Interviewer: The target is tRNA threonylcarbamoyladenosine biosynthesis protein TsaE, from Rhodospirillaceae bacterium.

Target sequence: MIELPDEAATCTFAACLASEAVAGDIIGLSGNLGVGKTVFARAFIRTLTRPDEVVPSPTFTLMQHYDSPRLAVYHYDLYRVESDNEVEELGFDDAMANAVSLIEWPERASVPQTEQRLDILIKEVYGACAEKRHLKINVGEGWSKRFQSILAVFEATAND

Starting nanobody, numbered sequentially: QVQLQESGGGLVQAGGSLRLSCAASGNTSSLLYMGWYRQAPGKEREFVAAIFGFVLTKYADSVKGRFTISRDNAKNTVYLQMNSLKPEDTAVYYCASGLGSYWGQGTQVTVSS

Predicted complex (target, then binder):
């Protein structure tokens, strides 16, 4: 369980993850509508691309692609997906070979289970300030070493 | 693999300024995180400032408004501009990269009253 006291902490955690991401990584973002999945994704993508990158949630397009010098990002939003057939057309195999995949609402489909998978559940905190969140994270084996470095830097940089 | 070299430390009077530099060399093409830490005598090393890619900067509360981190894309160099220095800022300042996998040797900053 990781505590995010505000939106700035969400952005910092996303930046830490982006700093360690490699091709083939799959990051699932779960949580209620409006909980901060797209805020997370935007911070992640902007760390790799540029400060003013426009990053909407691809709710209707299902996917958006972002190039960067170090690592491309495929940003998915599966909120409206009703069957695995819709997801098969998105080309996860190509994305996995060359990019990191950020997937909002990964539970809506059969997203590949690999060692490079990391799943984040973002939860609002009842009775706390509106921006406070808790994270529950399932860390795939391909992330375990990197995740320890991410936690150490996040704890050092968040909340000062 | 990656080597970090700090410079710019020294002795300065309270209220003065210094600019620290951290030059990265070696296999630097993938480095997005660059950070500054400091360690005063008898204390644990503490976070000072960090920059993620070219976008997000973070500062410890004790230095906000006085210190500024910046980055020169072409030189793989990060800077820490330290203004309004206080005796409490006296420490060895370390540069870090790779989310803590690479550390410099440190540069001494001494602020006299």
């Amino acid at each position: 369980m990781i505590e995010l006291p505000d939106e700035a902490a969400t952005c910092t955690f996303a930046a830490c993850l982006a700093s360690e991401a490699v091709a083939g990584d799959i990051i699932g973002l779960s949580g209620n509508l409006g909980v901060g999945k797209t805020v997370f994704a935007r911070a992640f993508i902007r760390t790799l691309t540029r400060p003013d990158e426009v990053v909407p949630s691809p709710t209707f397009t299902l996917m958006q692609h972002y190039d960067s010098p170090r690592l491309a990002v495929y940003h998915y939003d599966l909120y409206r997906v009703e069957s695995d057939n819709e997801v098969e057309e998105l080309g996860f195999d190509d994305a996995m070979a060359n990019a990191v995949s950020l997937i909002e609402w990964p539970e809506r489909a059969s997203v590949p289970q690999t060692e490079q998978r990391l799943d984040i559940l973002i939860k609002e905190v009842y009775g706390a300030c509106a921006e406070k969140r808790h994270l529950k994270i399932n860390v795939g084996e391909g992330w375990s070493k990197r995740f320890q470095s991410i936690l150490a830097v996040f704890e050092a940089t968040a909340n000062d | 693999q990656v080597q970090l070299q700090e410079s710019g430390g020294g002795l300065v009077q309270a209220g003065g300024s210094l600019r620290l530099s951290c030059a990265a060399s070696g296999n630097t093409s993938s480095l997005l995180y660059m950070g500054w830490y400091r360690q005063a005598p008898g204390k644990e090393r503490e976070f000072v400032a960090a920059i993620f890619g070219f976008v997000l900067t973070k500062y410890a509360d004790s230095v906000k408004g006085r210190f500024t981190i910046s980055r020169d894309n072409a030189k793989n160099t990060v800077y820490l501009q330290m203004n309004s220095l206080k005796p409490e800022d006296t420490a060895v300042y370390y540069c870090a990269s790779g989310l803590g996998s690479y550390w410099g040797q440190g540069t001494q900053v001494t602020v006299s009253s």

Every structure and binding outcome here is a computational prediction, not a measurement.

The first design is p.Leu56Ile, in the binder's CDR2, where leucine rests against target Thr12. What happens?

Designer: Computed binding goes down, and the complex has no reliable predicted arrangement. Isoleucine branches closer to the backbone and may fit less well, but there are no dependable contacts to confirm that. The starting nanobody remains the current lead.

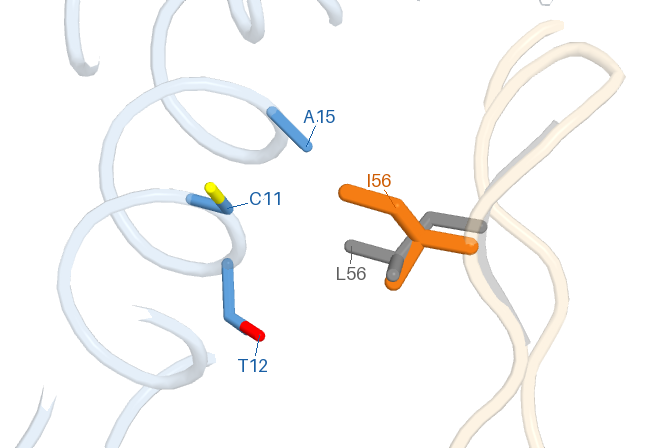
The p.Leu56Ile swap near target Cys11, Thr12 and Ala15, with the old side chain gray, the new one orange and target residues blue. Only one of the repeated predictions is pictured each time, with dashes for its possible hydrogen bonds; a bond that most other predictions lack is treated as absent in the text.

Interviewer: Binder Phe52, also in CDR2, lies against target Thr12, Ala15, Cys16 and Val153. What about p.Phe52Val?

Designer: It is predicted to be deleterious, so phenylalanine stays. Again the binder cannot be placed with confidence. Valine is probably too small to span the helical surface that the aromatic ring covers.

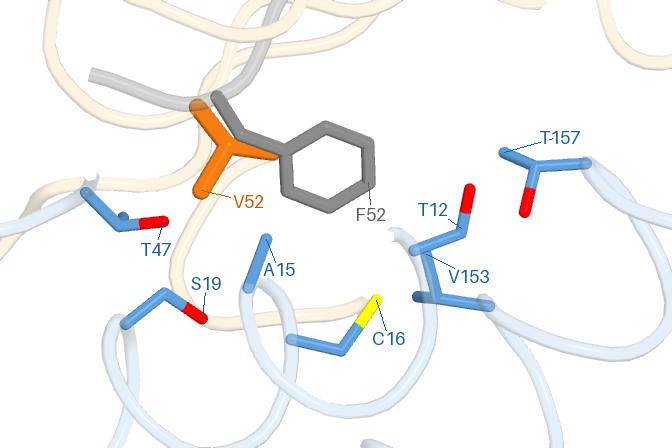
The p.Phe52Val swap, with target residues including Thr12, Ala15, Cys16 and Val153.

Interviewer: In CDR3, binder Leu99 touches target Glu20, Ser149, Ile150 and Val153. How does p.Leu99Met fare?

Designer: Computed binding goes up sharply, and this becomes the current lead. Methionine gives up target Ile150 but reaches Cys16, keeping the other contacts. Its flexible, unbranched chain likely extends further between the helices while remaining hydrophobic.

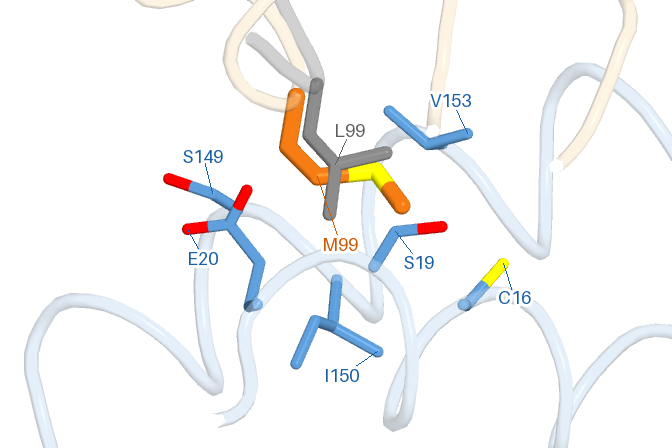
The p.Leu99Met swap among target Cys16, Ser19, Glu20, Ser149, Ile150 and Val153.

Interviewer: Nearby, binder Ser101 has no consistent contact with the target. What does p.Ser101Arg do?

Designer: That swap is expected to help, and it joins Met99 in the current lead. Arginine forms a salt bridge with target Glu20. Its length and positive charge plausibly let it pair with an acidic group beyond serine's reach.

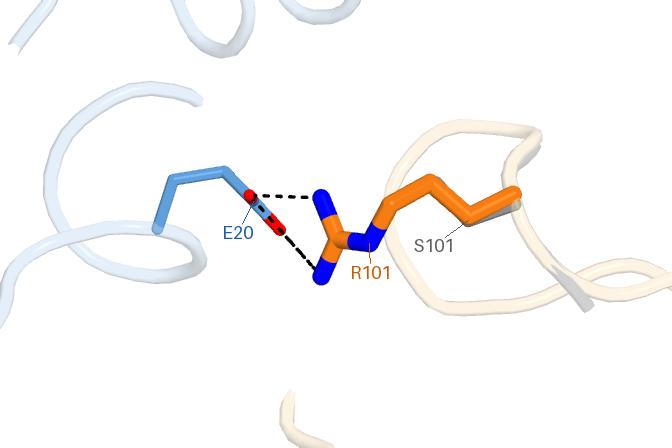
The p.Ser101Arg swap with target Glu20.

Interviewer: Back in CDR2, binder Val55 leans on target Pro51. What comes of p.Val55Met?

Designer: It is predicted to be neutral, and the current lead keeps valine. Methionine meets the same proline and finds no new partner, so the extra length seems to add little.

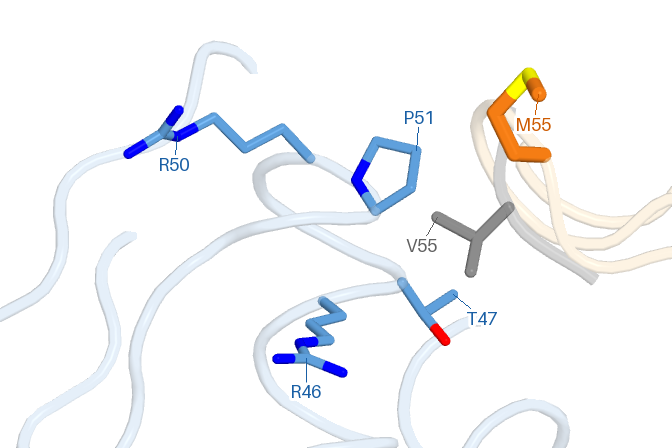
The p.Val55Met swap near target Arg46, Thr47, Arg50 and Pro51.

Interviewer: Binder Tyr33, in CDR1, contacts target Val153. How about p.Tyr33Asp?

Designer: Computed binding goes down, so the swap is dropped. Aspartate touches target Ser19 instead of Val153 and sits close to target Glu20. Repulsion between the negative charges and loss of the ring's hydrophobic contact may both contribute.

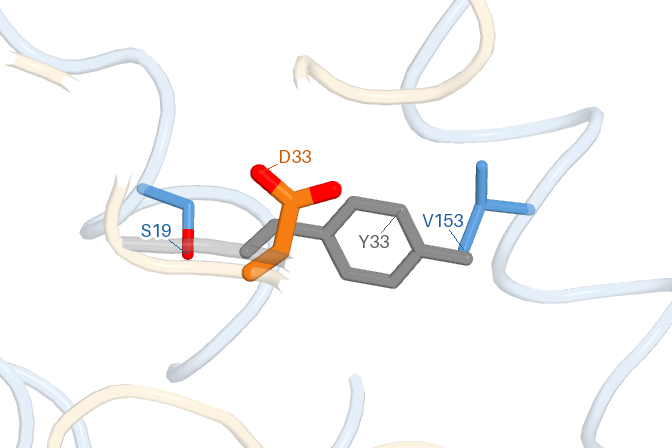
The p.Tyr33Asp swap with target Ser19 and Val153.

Interviewer: Binder Gly53, in CDR2, only grazes target Thr47. What is the prediction for p.Gly53Pro?

Designer: It is expected to hurt badly, and glycine stays. Proline also just brushes that threonine. Elsewhere, binder Phe54 gains contact with target Arg50, while binder Leu56 loses target Thr12. Proline's restricted backbone may force the loop into a less suitable shape.

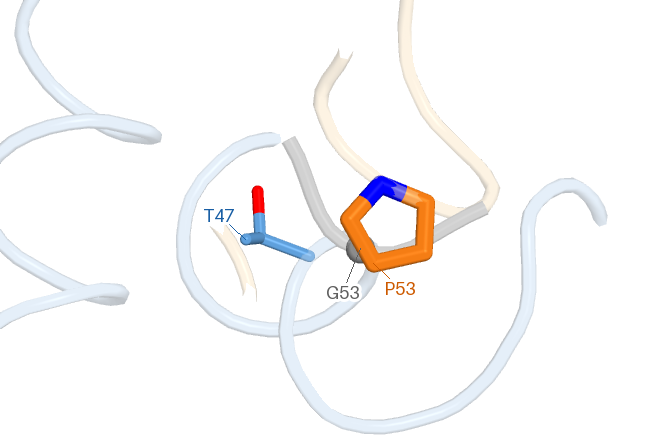
The p.Gly53Pro swap beside target Thr47.

Interviewer: And p.Gly53Thr, at that same glycine on the edge of target Thr47?

Designer: Computed binding goes down steeply, leaving the current lead unchanged. Threonine makes a hydrogen bond to the backbone of target Thr47, so the contacts alone don't explain the drop. The loop may need a backbone conformation that glycine adopts more easily.

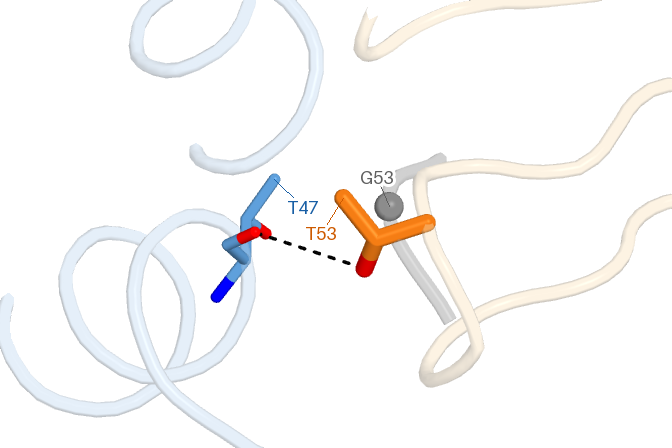
The p.Gly53Thr swap beside target Thr47.

Interviewer: The next design is p.Val55Ala, replacing the binder valine that rests on target Pro51. What follows?

Designer: It is predicted to be beneficial and enters the current lead alongside Met99 and Arg101. Alanine touches target Arg46 as well as Pro51. Binder Phe54 gains a backbone-to-backbone hydrogen bond with target Thr47 and contact with target Leu48, which binder Leu32 lets go. Binder Phe52 also reaches target Thr157. The smaller side chain probably allows CDR2 to settle closer.

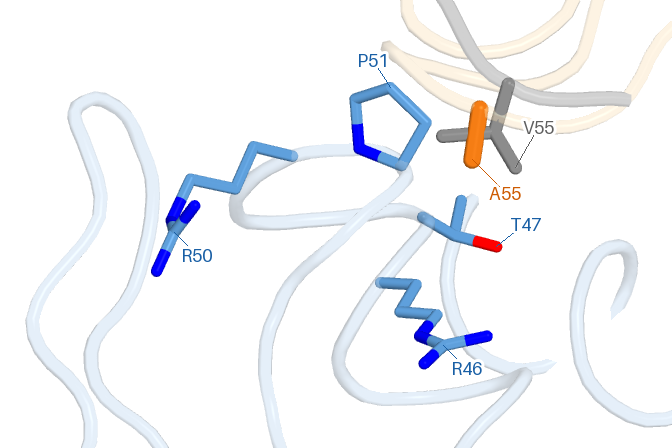
The p.Val55Ala swap near target Arg46, Thr47, Arg50 and Pro51.

Interviewer: With binder Ala55 now against target Arg46 and Pro51, what does p.Ala55Arg do?

Designer: Computed binding goes down a long way, so alanine is kept. Arginine holds only target Pro51. The contacts just gained by binder Phe52 and Phe54 disappear, and binder Leu32 returns to target Leu48. Bulk likely undoes the closer fit, and positive charge near target Arg46 and Arg50 could add to the cost.

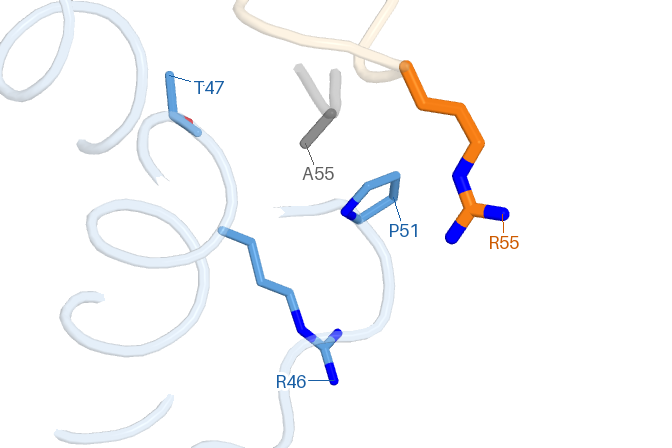
The p.Ala55Arg swap with target Arg46, Thr47 and Pro51.

Interviewer: Binder Gly53 still has only a glancing contact with target Thr47. How does p.Gly53Asn turn out?

Designer: This one is predicted to be deleterious and is left out. Asparagine hydrogen-bonds to the backbone of target Thr47, and binder Ser30 gains a backbone hydrogen bond to target Arg70. However, binder Phe54 loses its hydrogen bond with target Thr47 and its contact with Leu48, and binder Phe52 parts from target Thr157. As with proline and threonine, replacing glycine seems to disturb the loop.

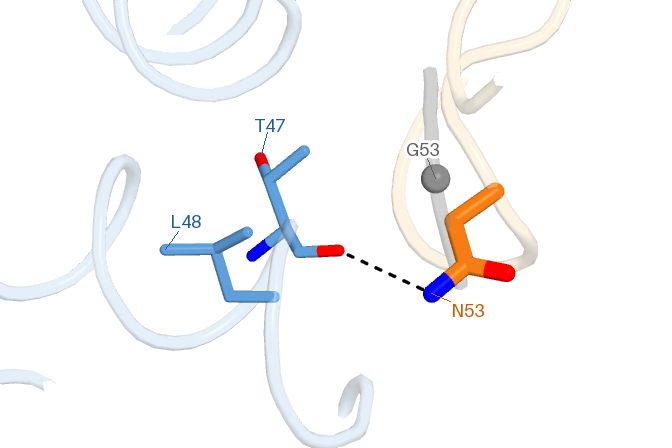
The p.Gly53Asn swap with target Thr47 and Leu48.

Interviewer: Binder Arg101 forms the salt bridge to target Glu20. What about p.Arg101Gln?

Designer: It is expected to hurt, so arginine remains. Glutamine finds no lasting partner on the target. Further away, binder Phe52 and Lys58 lose target Thr157, and binder Ala60 loses target Asp160. Both serine and glutamine are polar but uncharged, which suggests that arginine's charge matters here.

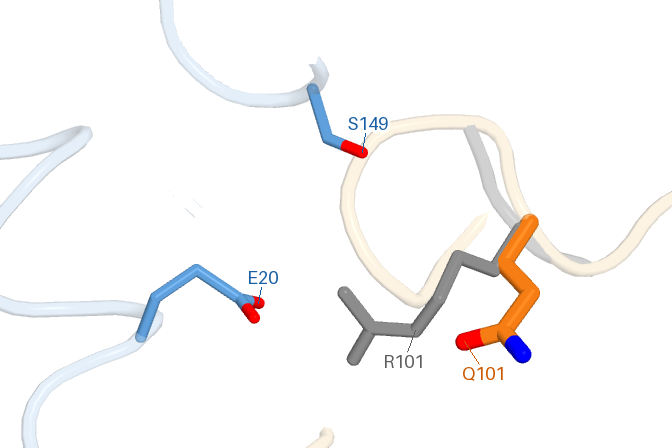
The p.Arg101Gln swap with target Glu20 and Ser149.

Interviewer: Returning to binder Tyr33 and its contact with target Val153, what happens with p.Tyr33Arg?

Designer: The swap is predicted to be strongly deleterious, and tyrosine is retained. No trustworthy bound arrangement emerges, so contacts can't supply the reason. Since both charges fare poorly, the position probably prefers an uncharged ring next to that valine.

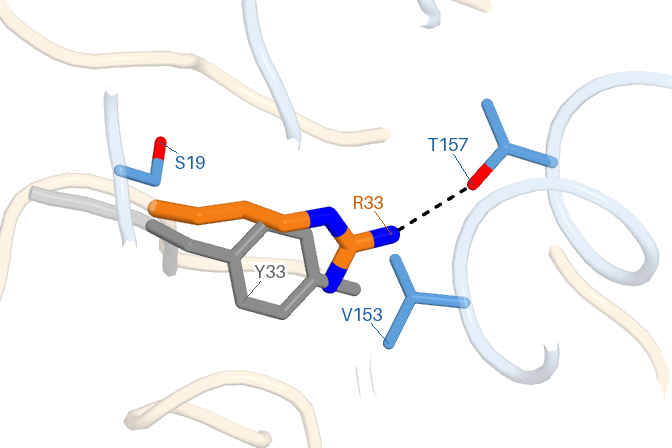
The p.Tyr33Arg swap near target Ser19, Val153 and Thr157.

Interviewer: In CDR3, binder Gly100 makes faint contact with target Val153. What does p.Gly100Ile give?

Designer: Computed binding is essentially unchanged, and the current lead keeps glycine. Isoleucine lies against target Ser149 and Ala152. Binder Leu31 gains a backbone hydrogen bond to target Arg70, while binder Ala60 loses target Asp160. There appears to be room for a side chain, with gains and losses perhaps cancelling.

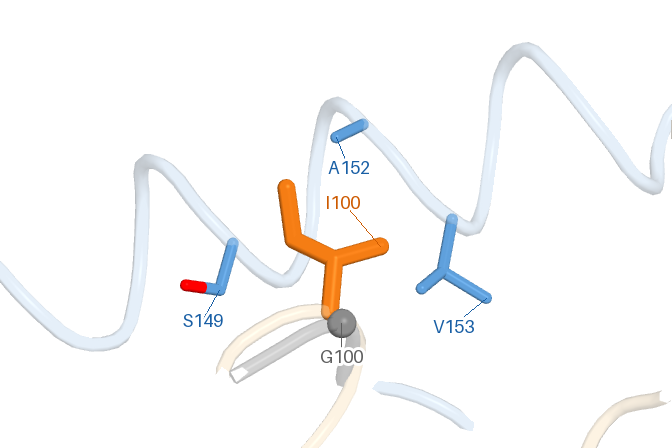
The p.Gly100Ile swap with target Ser149, Ala152 and Val153.

Interviewer: Binder Lys58, in CDR2, sits against target Thr157. How does p.Lys58Gln compare?

Designer: It is expected to hurt and isn't carried forward. Glutamine hydrogen-bonds to target Thr12 instead. Binder Phe52 loses target Thr157, binder Phe54 loses its hold on target Thr47 and Leu48, and binder Leu32 regains that leucine. The new bond may draw CDR2 away from its closer fit.

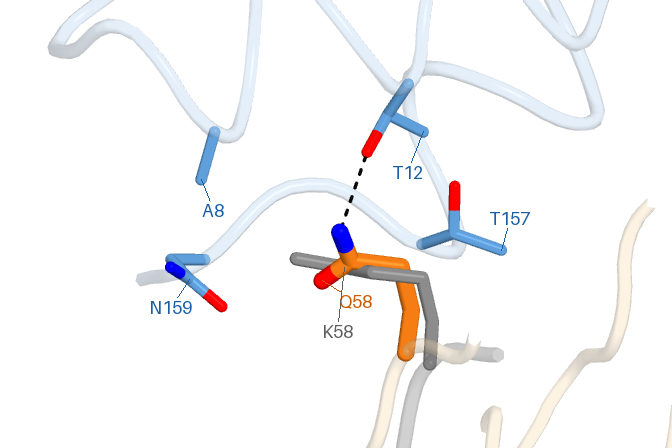
The p.Lys58Gln swap among target Ala8, Thr12, Thr157 and Asn159.

Interviewer: In the current lead, binder Met99 touches target Cys16, Glu20, Ser149, Ile150 and Val153. What does the reversion p.Met99Leu do here?

Designer: Computed binding goes down, so methionine stays. Leucine misses target Cys16 while keeping the rest, and binder Phe52 and Lys58 lose target Thr157. This supports the idea that methionine's reach toward the cysteine is useful.

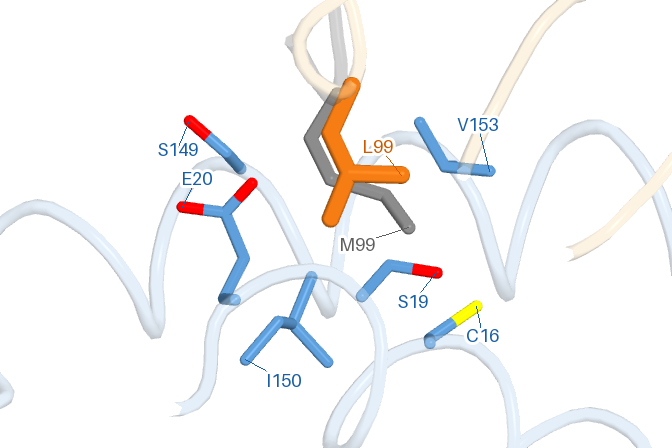
The p.Met99Leu swap among target Cys16, Ser19, Glu20, Ser149, Ile150 and Val153.

Interviewer: Which design is best overall?

Designer: The one carrying p.Val55Ala, p.Leu99Met and p.Ser101Arg. Its computed binding is far above that of the starting nanobody, and its interface is predicted with confidence.

Final sequence: QVQLQESGGGLVQAGGSLRLSCAASGNTSSLLYMGWYRQAPGKEREFVAAIFGFALTKYADSVKGRFTISRDNAKNTVYLQMNSLKPEDTAVYYCASGMGRYWGQGTQVTVSS

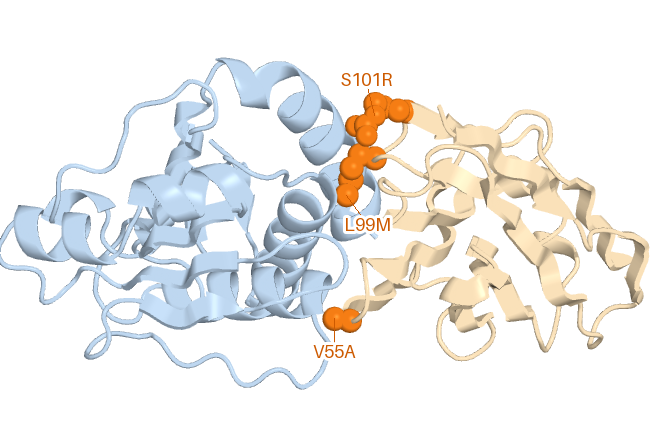
The whole final complex, with the target pale blue, the binder pale orange and side chains that differ from the start as orange spheres.

Interviewer: What does this target want from a binder?

Designer: The predictions favor hydrophobic coverage of the helical surface around target Cys16 and Val153. On the binder, that means a flexible methionine at 99, aromatic rings at 33 and 52, and leucine rather than isoleucine at 56, by target Thr12. They also favor a long, positive side chain at binder position 101 to pair with target Glu20.

In CDR2, they favor glycine at 53 and alanine at 55, which appear to let binder Phe54 meet the backbone of target Thr47, along with lysine at 58 against target Thr157. Binder position 100 tolerates isoleucine without a predicted gain.

They argue against either charge at binder position 33, a small side chain at 52, replacing glycine at 53, and arginine at 55. A new hydrogen bond is not enough to recommend a swap: those formed at binder positions 53 and 58 all come with lower computed binding.